# Designing a minibinder for MESH1

The target is guanosine-3',5'-bis(diphosphate) 3'-pyrophosphohydrolase MESH1.

Target sequence: MEALHPTAKLMQGLQFAASKHRTQLRKDNETPYINHPINVATILAVEGGISDENVLIAALLHDTVEDTDTTFEEIAQHFGEEICAIVREVTDDKTLRKQERKRLQIEHAASSSENAKLVKLADKLDNLRDLNRKAPIGWTPERQEQYYVWAKKVVDNMRGTNVELERELDEIFKTKKLL

Starting binder sequence: SPEEEREEARRAYEALREHLDRLRERVGEAERRGKGKLAEQLRKLFGALLPLWVRYKDEYDELEAALRRRQ

A model of the two together, with the target as the first chain:
Amino acid sequence: MEALHPTAKLMQGLQFAASKHRTQLRKDNETPYINHPINVATILAVEGGISDENVLIAALLHDTVEDTDTTFEEIAQHFGEEICAIVREVTDDKTLRKQERKRLQIEHAASSSENAKLVKLADKLDNLRDLNRKAPIGWTPERQEQYYVWAKKVVDNMRGTNVELERELDEIFKTKKLL
Amino acid sequence: SPEEEREEARRAYEALREHLDRLRERVGEAERRGKGKLAEQLRKLFGALLPLWVRYKDEYDELEAALRRRQ
């Protein structure tokens, strides 16, 4: 297979995210966290048909402020205001309790920019695929079911954004009897 | 500790190898389906991931060699 030379910005985005998430693991305590941003960007490109690099780079960076010591100022300095604006829209306010953050994701989904909706759809798709493969340590079947129900509420507020991503999400929701 | 750093490096380069393998498969599929623009985009993603994989593989190899010398 012949590799093509990536743009400097795409390479910088991946290197930045990998560095920031270096020691972080997914909730299975085994999988490197960097898998998730890479999956989200890949989902957007492959399944969503998205070629806009700003969207792909925002997907790579989307958990850096939320989960690491990265600041929005740092993202704006390295990647510009357009990418920073997308990351800002997809970053939860960690000063709030988890239940409030989940409620606000539902409430704010419909008013998100098109680019933020794309990242949010791909993010939900990867997380639901991970849940299908292996539940986080300590999750009961009831908690898993609640996650699918919550995720569907968020996705439903972003309908009309990307037919392909929504179809993939709906295949999962069908298997969980939510459609 | 150097053992922990080796394990972190191992997890990272193995996860990146899996992504590279999946991208290679998807490029082949896109080419067979006549989706040249998709294949081009996937080859760019592969090109971005490859240097990162090399970096973590080199890190692992260096840590492994250092730890073997301590035994």

Every structure and outcome here is a model's prediction, not an experimental result.

## Trial 1: p.Glu8Arg/p.Arg11His/p.Leu23Gln/p.Leu52Ile

Problem: After these changes, how well is the binder predicted to bind?

Solution: Probably far less well. In the parent sequence, the best design so far, helix 1 sets Glu8 against target Thr23, Arg11 against target Leu25 and Pro32, and Leu23 just within reach of target Thr42. On helix 2, Leu52 meets target Leu14, Gln15 and Ala18. The variant has no reliable placement, and no single change can be blamed.

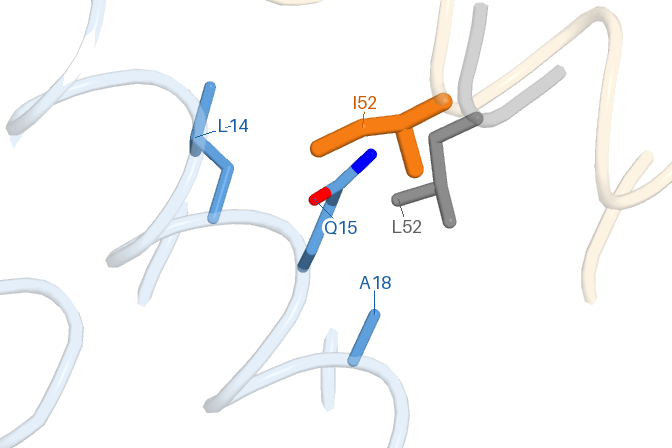
Binder p.Leu52Ile, with the old side chain gray, the new one orange, and target Leu14, Gln15 and Ala18 blue. Each close-up shows one of several predicted models, with close polar atoms joined by dashes; the text counts only contacts that most of the models share.

## Trial 2: p.Leu16Phe/p.Glu59Leu

Problem: True or false: this pair strengthens predicted binding.

Solution: False; predicted binding gets much weaker. Binder Leu16 only grazes target Ile38, while Glu59 forms a salt bridge with target Arg22. Leucine cannot supply that charge, and phenylalanine adds bulk. Either could explain why the model finds no convincing fit.

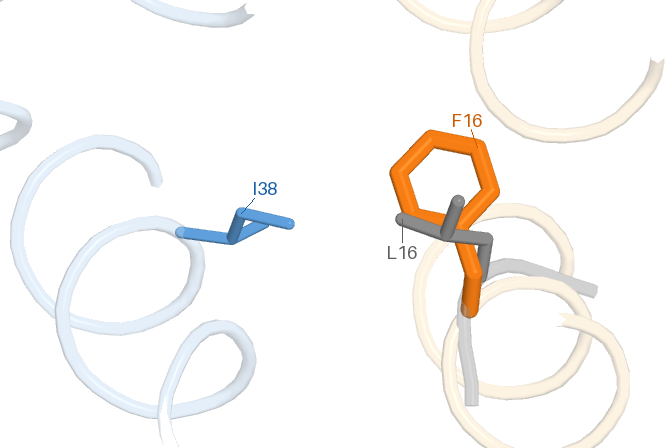
Binder p.Leu16Phe near target Ile38, overlaid on the parent's pose.

## Trial 3: p.Leu52Ala

Problem: Explain how this change affects predicted binding.

Solution: It sharply erodes predicted binding, leaving no dependable pose. Alanine's methyl group probably cannot fill the space leucine occupies against target Leu14, Gln15 and Ala18. Made alone, this change points to binder Leu52 as an anchor.

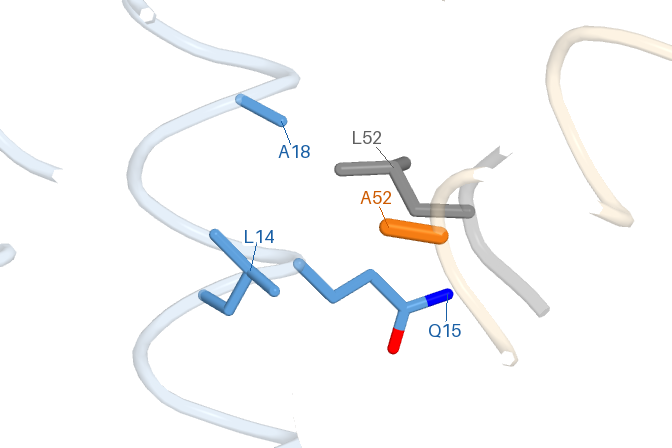
Binder p.Leu52Ala beside target Leu14, Gln15 and Ala18.

## Trial 4: p.Gln41Asp/p.Leu49Ile/p.Leu52Ile/p.Arg55Leu

Problem: How well is the binder expected to bind after these changes?

Solution: Probably far worse, and its placement becomes uncertain. In the parent sequence, Gln41 hydrogen-bonds to the target's Ile50 backbone, Leu49 touches target Leu14 and Ile38, and Arg55 has no lasting partner. Isoleucine branches nearer the backbone than leucine and may fit poorly at the Leu52 anchor, but that effect is not isolated.

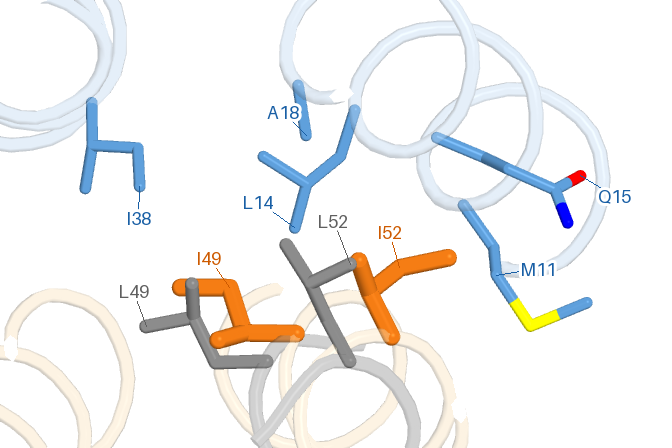
Binder p.Leu49Ile/p.Leu52Ile with target Met11, Leu14, Gln15, Ala18 and Ile38.

## Trial 5: p.Glu5Ala/p.Ala9Leu/p.Phe46Tyr/p.Leu52Glu

Problem: True or false: these changes strengthen predicted binding.

Solution: False; predicted binding drops steeply, with no settled pose. Binder Glu5 and Ala9 only skim target Arg22, and Phe46 rests on target Met1 and Ala3. Glutamate at the largely nonpolar Leu52 site is a plausible culprit, since burying a charge is costly, though the others may contribute.

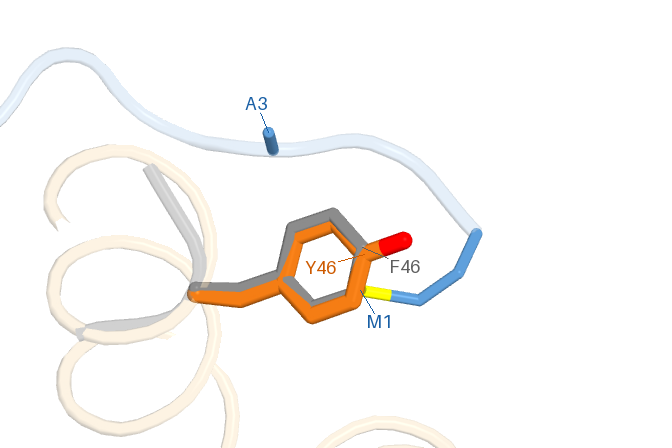
Binder p.Phe46Tyr near target Met1 and Ala3, overlaid on the parent's pose.

## Trial 6: p.Gln41Ser/p.Lys44Met

Problem: Explain briefly how this pair affects predicted binding.

Solution: It greatly erodes predicted binding, and no clear fit emerges. Serine may be too short to reach target Ile50 and Ser51 as binder Gln41 does. Methionine removes the charge of binder Lys44, which lies against target Leu4. Their effects cannot be separated.

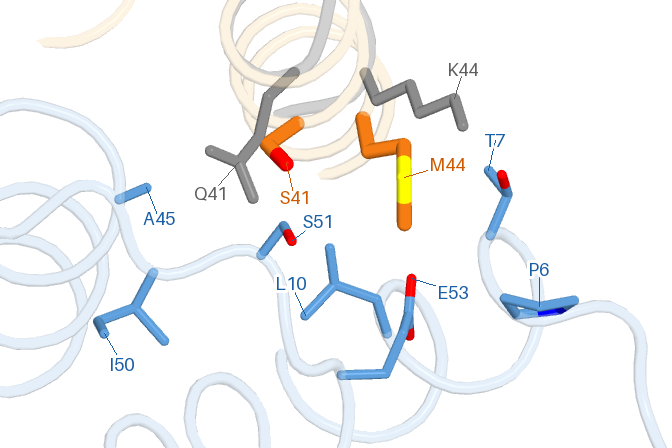
Binder p.Gln41Ser/p.Lys44Met with target residues including Leu10, Ile50, Ser51 and Glu53.

## Trial 7: p.Ala12Ser/p.Ala48Gly

Problem: After this pair, how well is the binder predicted to bind?

Solution: Probably much less well, with its position in doubt. Binder Ala12 hardly reaches target Pro32, whereas Ala48 nestles against target Pro6 and Leu10. Glycine removes that methyl group and tends to loosen helices, a possible cause, although the serine is not tested separately.

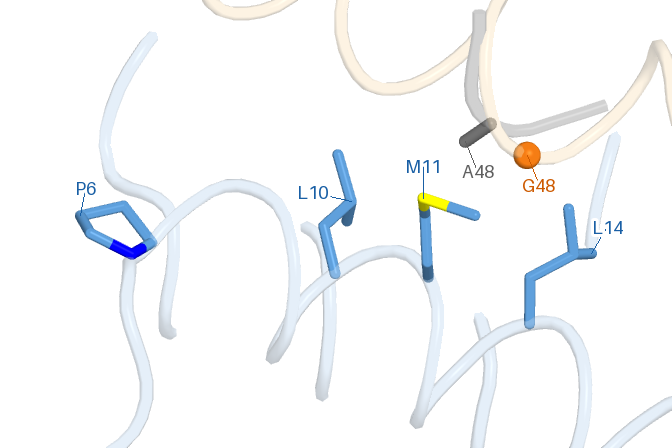
Binder p.Ala48Gly beside target Pro6, Leu10, Met11 and Leu14.

## Trial 8: p.Arg11Thr/p.Glu40Pro

Problem: True or false: this pair strengthens predicted binding.

Solution: False; predicted binding weakens greatly, with no credible pose. Threonine lacks the reach of binder Arg11, which lies along target Leu25 and Pro32. Proline replaces Glu40, a contact with target Leu4, and may distort helix 2. Either could be responsible.

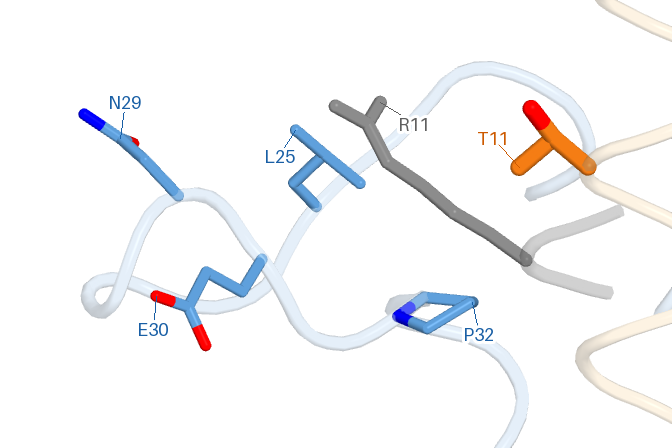
Binder p.Arg11Thr with target Leu25, Asn29, Glu30 and Pro32.

## Trial 9: p.Ala12Asn

Problem: Explain how this change affects predicted binding.

Solution: It greatly boosts predicted binding. Where alanine only brushes target Pro32, asparagine's amide hydrogen-bonds to the backbone of target Arg22, probably steadying helix 1 against that loop. Binder Glu8 also gains a salt bridge with target Arg22, and Tyr56 a hydrogen bond to the target's Ala18 backbone. This becomes the parent sequence.

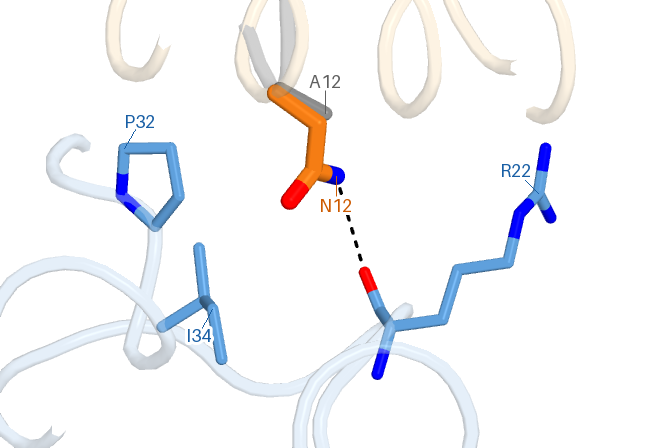
Binder p.Ala12Asn with target Arg22, Pro32 and Ile34.

## Trial 10: p.Glu8Ala/p.Gln41Ile

Problem: How well is the binder expected to bind after this pair?

Solution: Probably better than before. Binder Ala8 gives up the salt bridge to target Arg22 but still touches target Thr23. Ile41 trades a hydrogen bond to the target's Ile50 backbone for packing across target Ser51, Glu53 and Leu56. Binder Lys37 now reaches target Ser51, and Leu38 meets target Ala45 and Val46, while Leu52 loses target Leu14. Broader packing may outweigh the lost polar bonds. Both changes enter the parent sequence.

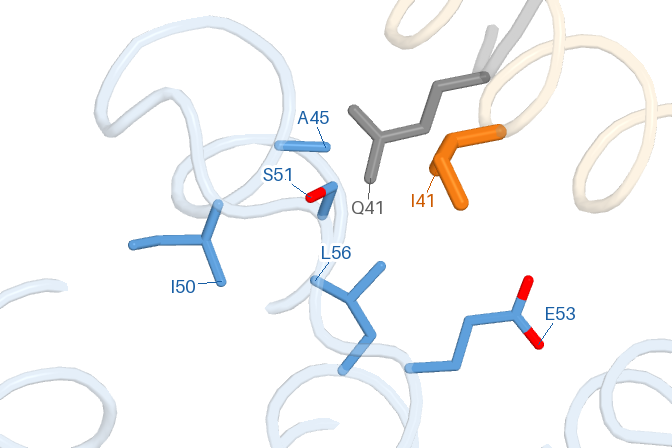
Binder p.Gln41Ile with target Ala45, Ile50, Ser51, Glu53 and Leu56.

## Trial 11: p.Ala15Leu/p.Arg26Tyr/p.Leu49Val/p.Tyr56Phe

Problem: True or false: these changes strengthen predicted binding.

Solution: True, predicted binding improves. On helix 1, the larger Leu15 adds target Asn35 to its Pro32 contact, and Tyr26's ring covers target Thr42 as well as Val46. On helix 2, Val49 keeps target Leu14 but loses Ile38. Phe56, lacking a hydroxyl, now packs against target Ala18 instead of hydrogen-bonding to it, and still meets Arg22. Closer nonpolar fit may explain the gain, which belongs to the set. All are carried forward.

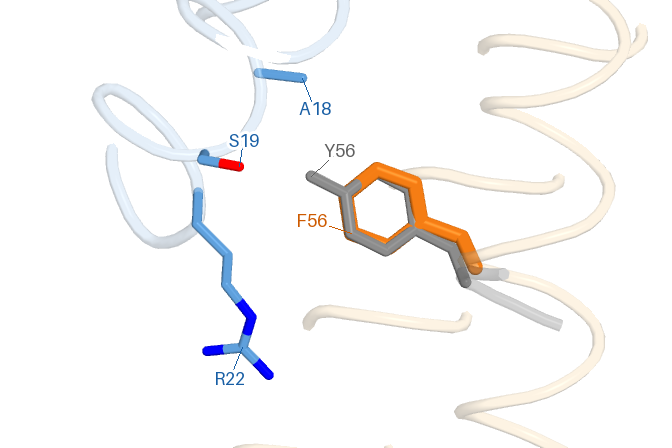
Binder p.Tyr56Phe beside target Ala18, Ser19 and Arg22.

## Trial 12: p.Leu15Ile/p.Leu38Ser

Problem: Explain briefly how this pair affects predicted binding.

Solution: It boosts predicted binding. Binder Ile15 keeps target Pro32 and Asn35, while the small Ser38 nearly lets go of target Ala45. These contacts do not explain the gain, but shifts elsewhere might: binder Glu5 gains a backbone hydrogen bond to target Arg22, His19 reaches target Asn39, and Leu42 meets target Ala45. Both changes join the parent sequence.

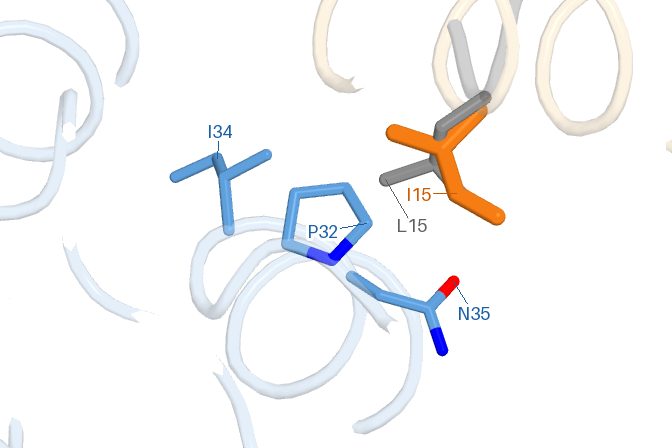
Binder p.Leu15Ile beside target Pro32, Ile34 and Asn35.

## Trial 13: p.Arg11Leu/p.Leu45Val/p.Ala48Phe/p.Leu52Gln

Problem: After these changes, how well is the binder predicted to bind?

Solution: Probably far less well, with no trustworthy placement. Leucine cannot make binder Arg11's hydrogen bond to the target's Glu30 backbone. Valine shortens Leu45's reach toward target Ala41 and Thr42, phenylalanine may crowd target Leu10 and Met11, and glutamine makes the Leu52 anchor polar. Any could contribute.

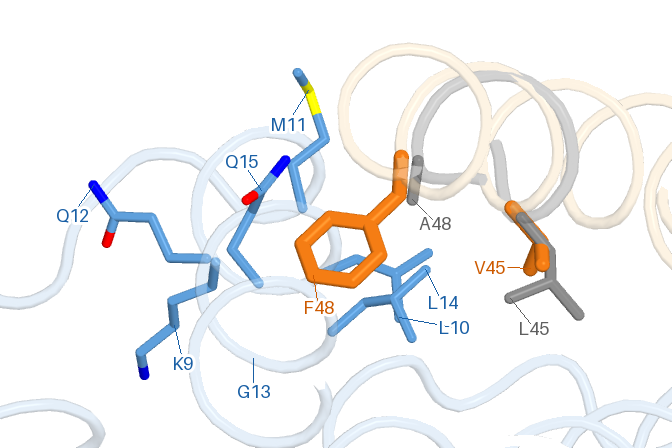
Binder p.Leu45Val/p.Ala48Phe near target Leu10, Met11 and Leu14, overlaid on the parent's pose.

## Trial 14: p.Pro51Val

Problem: True or false: this change strengthens predicted binding.

Solution: False; predicted binding is essentially unchanged. In helix 2, valine rests on target Met11 as proline does. Binder Arg55 loses its hydrogen bond to target Ser19 at no apparent net cost. The parent sequence keeps proline.

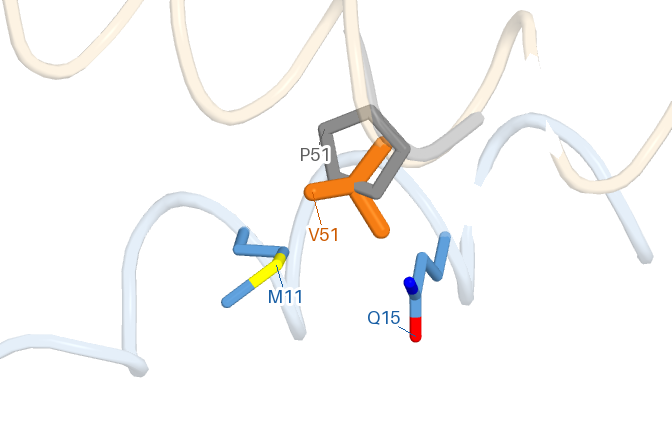
Binder p.Pro51Val beside target Met11 and Gln15.

## Trial 15: p.Glu5Asp/p.Arg11Lys/p.Leu16Lys/p.Glu59Phe

Problem: Explain how these changes affect predicted binding.

Solution: They severely erode predicted binding, leaving the pose unresolved. Binder Glu5 and Glu59 both pair with target Arg22; aspartate shortens one partner and phenylalanine removes the other's charge. Lysine may not reproduce Arg11's bond to target Glu30, and Lys16 brings charge near target Ile38. No single cause is established.

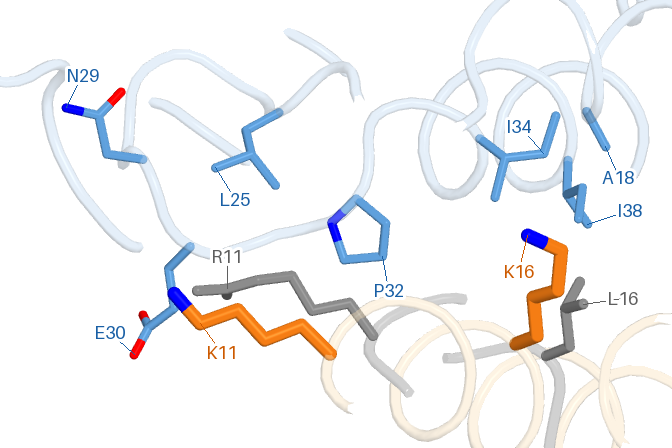
Binder p.Arg11Lys/p.Leu16Lys near target Glu30, Pro32 and Ile38, overlaid on the parent's pose.

## Trial 16: p.Ala8Trp/p.Leu45Phe/p.Leu52Asp/p.Glu59Tyr

Problem: How well is the binder expected to bind after these changes?

Solution: Probably far worse, without a convincing fit. Large rings replace binder Ala8, beside target Thr23, and Leu45, against target Ala41 and Thr42. Aspartate puts charge beside target Leu14 and Ala18, and tyrosine forfeits the salt bridge to target Arg22. Crowding and mismatched charge may both matter.

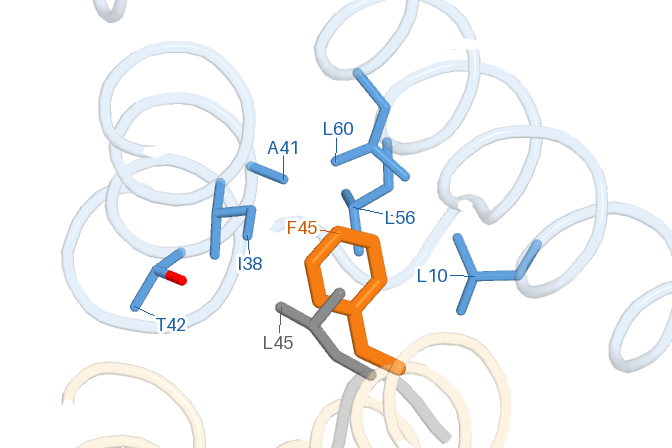
Binder p.Leu45Phe near target Ile38, Ala41 and Thr42, overlaid on the parent's pose.

## Trial 17: p.Glu5Ile/p.Leu42Lys

Problem: True or false: this pair strengthens predicted binding.

Solution: False; predicted binding gets much weaker, and placement is unreliable. Isoleucine cannot keep binder Glu5's salt bridge with target Arg22, and lysine brings charge where Leu42 covers the nonpolar target Ala45 and Val46. Either could account for the loss.

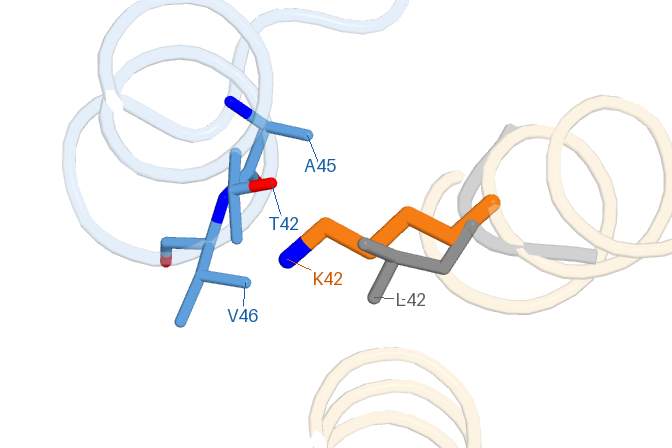
Binder p.Leu42Lys near target Thr42, Ala45 and Val46, overlaid on the parent's pose.

## Trial 18: p.Pro51Asn

Problem: Explain briefly how this change affects predicted binding.

Solution: It leaves predicted binding about as is. Asparagine gives up target Met11 and only grazes target Gln15, and binder Arg55 again loses target Ser19. Neither lost contact appears essential. The parent sequence stays.

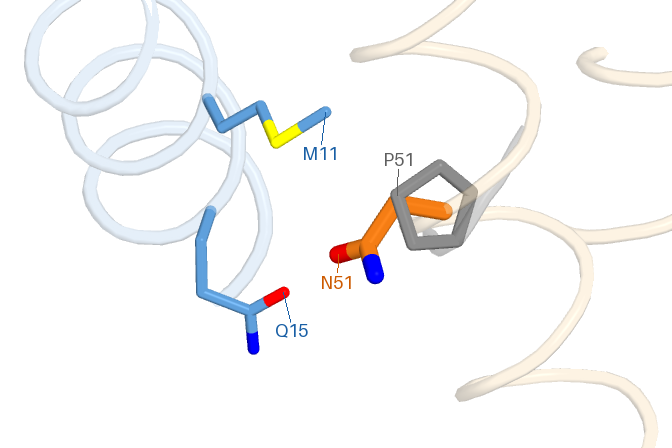
Binder p.Pro51Asn beside target Met11 and Gln15.

## The resulting design

The best design comes from trial 12. It has a confidently modelled interface and is predicted to bind far better than the start.

Its sequence: SPEEEREAARRNYEILREHLDRLREYVGEAERRGKGKSAEILRKLFGAVLPLWVRFKDEYDELEAALRRRQ

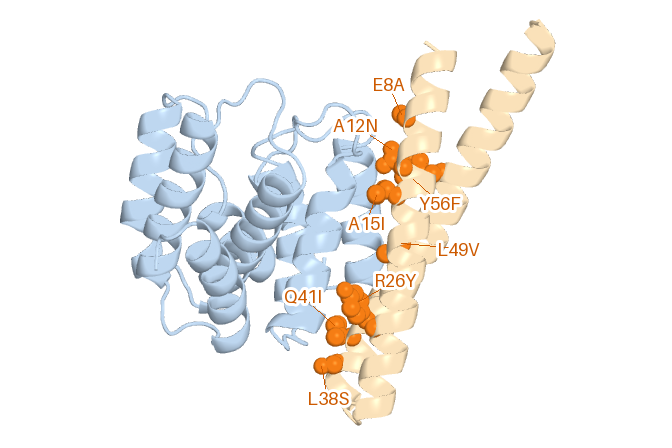
The whole complex, with the target pale blue, the binder pale orange, and side chains that differ from the start as orange spheres.

## What the predictions favor

At the target's Arg22 loop, the predictions favor polar partners. Binder Asn12, which bonds to the backbone there, gives the only gain traced to a single change. Glu5 and Glu59 pair with the arginine's charge, while nearby binder Arg11 bonds to target Glu30 and His19 to target Asn35.

Along the target's helices, they favor well-fitted, mostly nonpolar side chains. Binder Leu52 against target Leu14 and Ala18 is the clearest requirement, since alanine alone sharply lowers predicted binding. Small Ala48 sits on target Leu10 and Met11, with Leu42 and Leu45 covering the stretch from target Ala41 to Val46. Binder Ile15, Tyr26, Ile41, Val49 and Phe56 complete the packing, though each arrives alongside other changes. Binder position 51 tolerates valine or asparagine.

The predictions argue against shrinking binder Leu52 and, less firmly because the changes come in groups, against replacing Arg11, removing the acids at Glu5 and Glu59, putting charge at Leu42 or Leu52, or placing large rings at Leu45 or Ala48.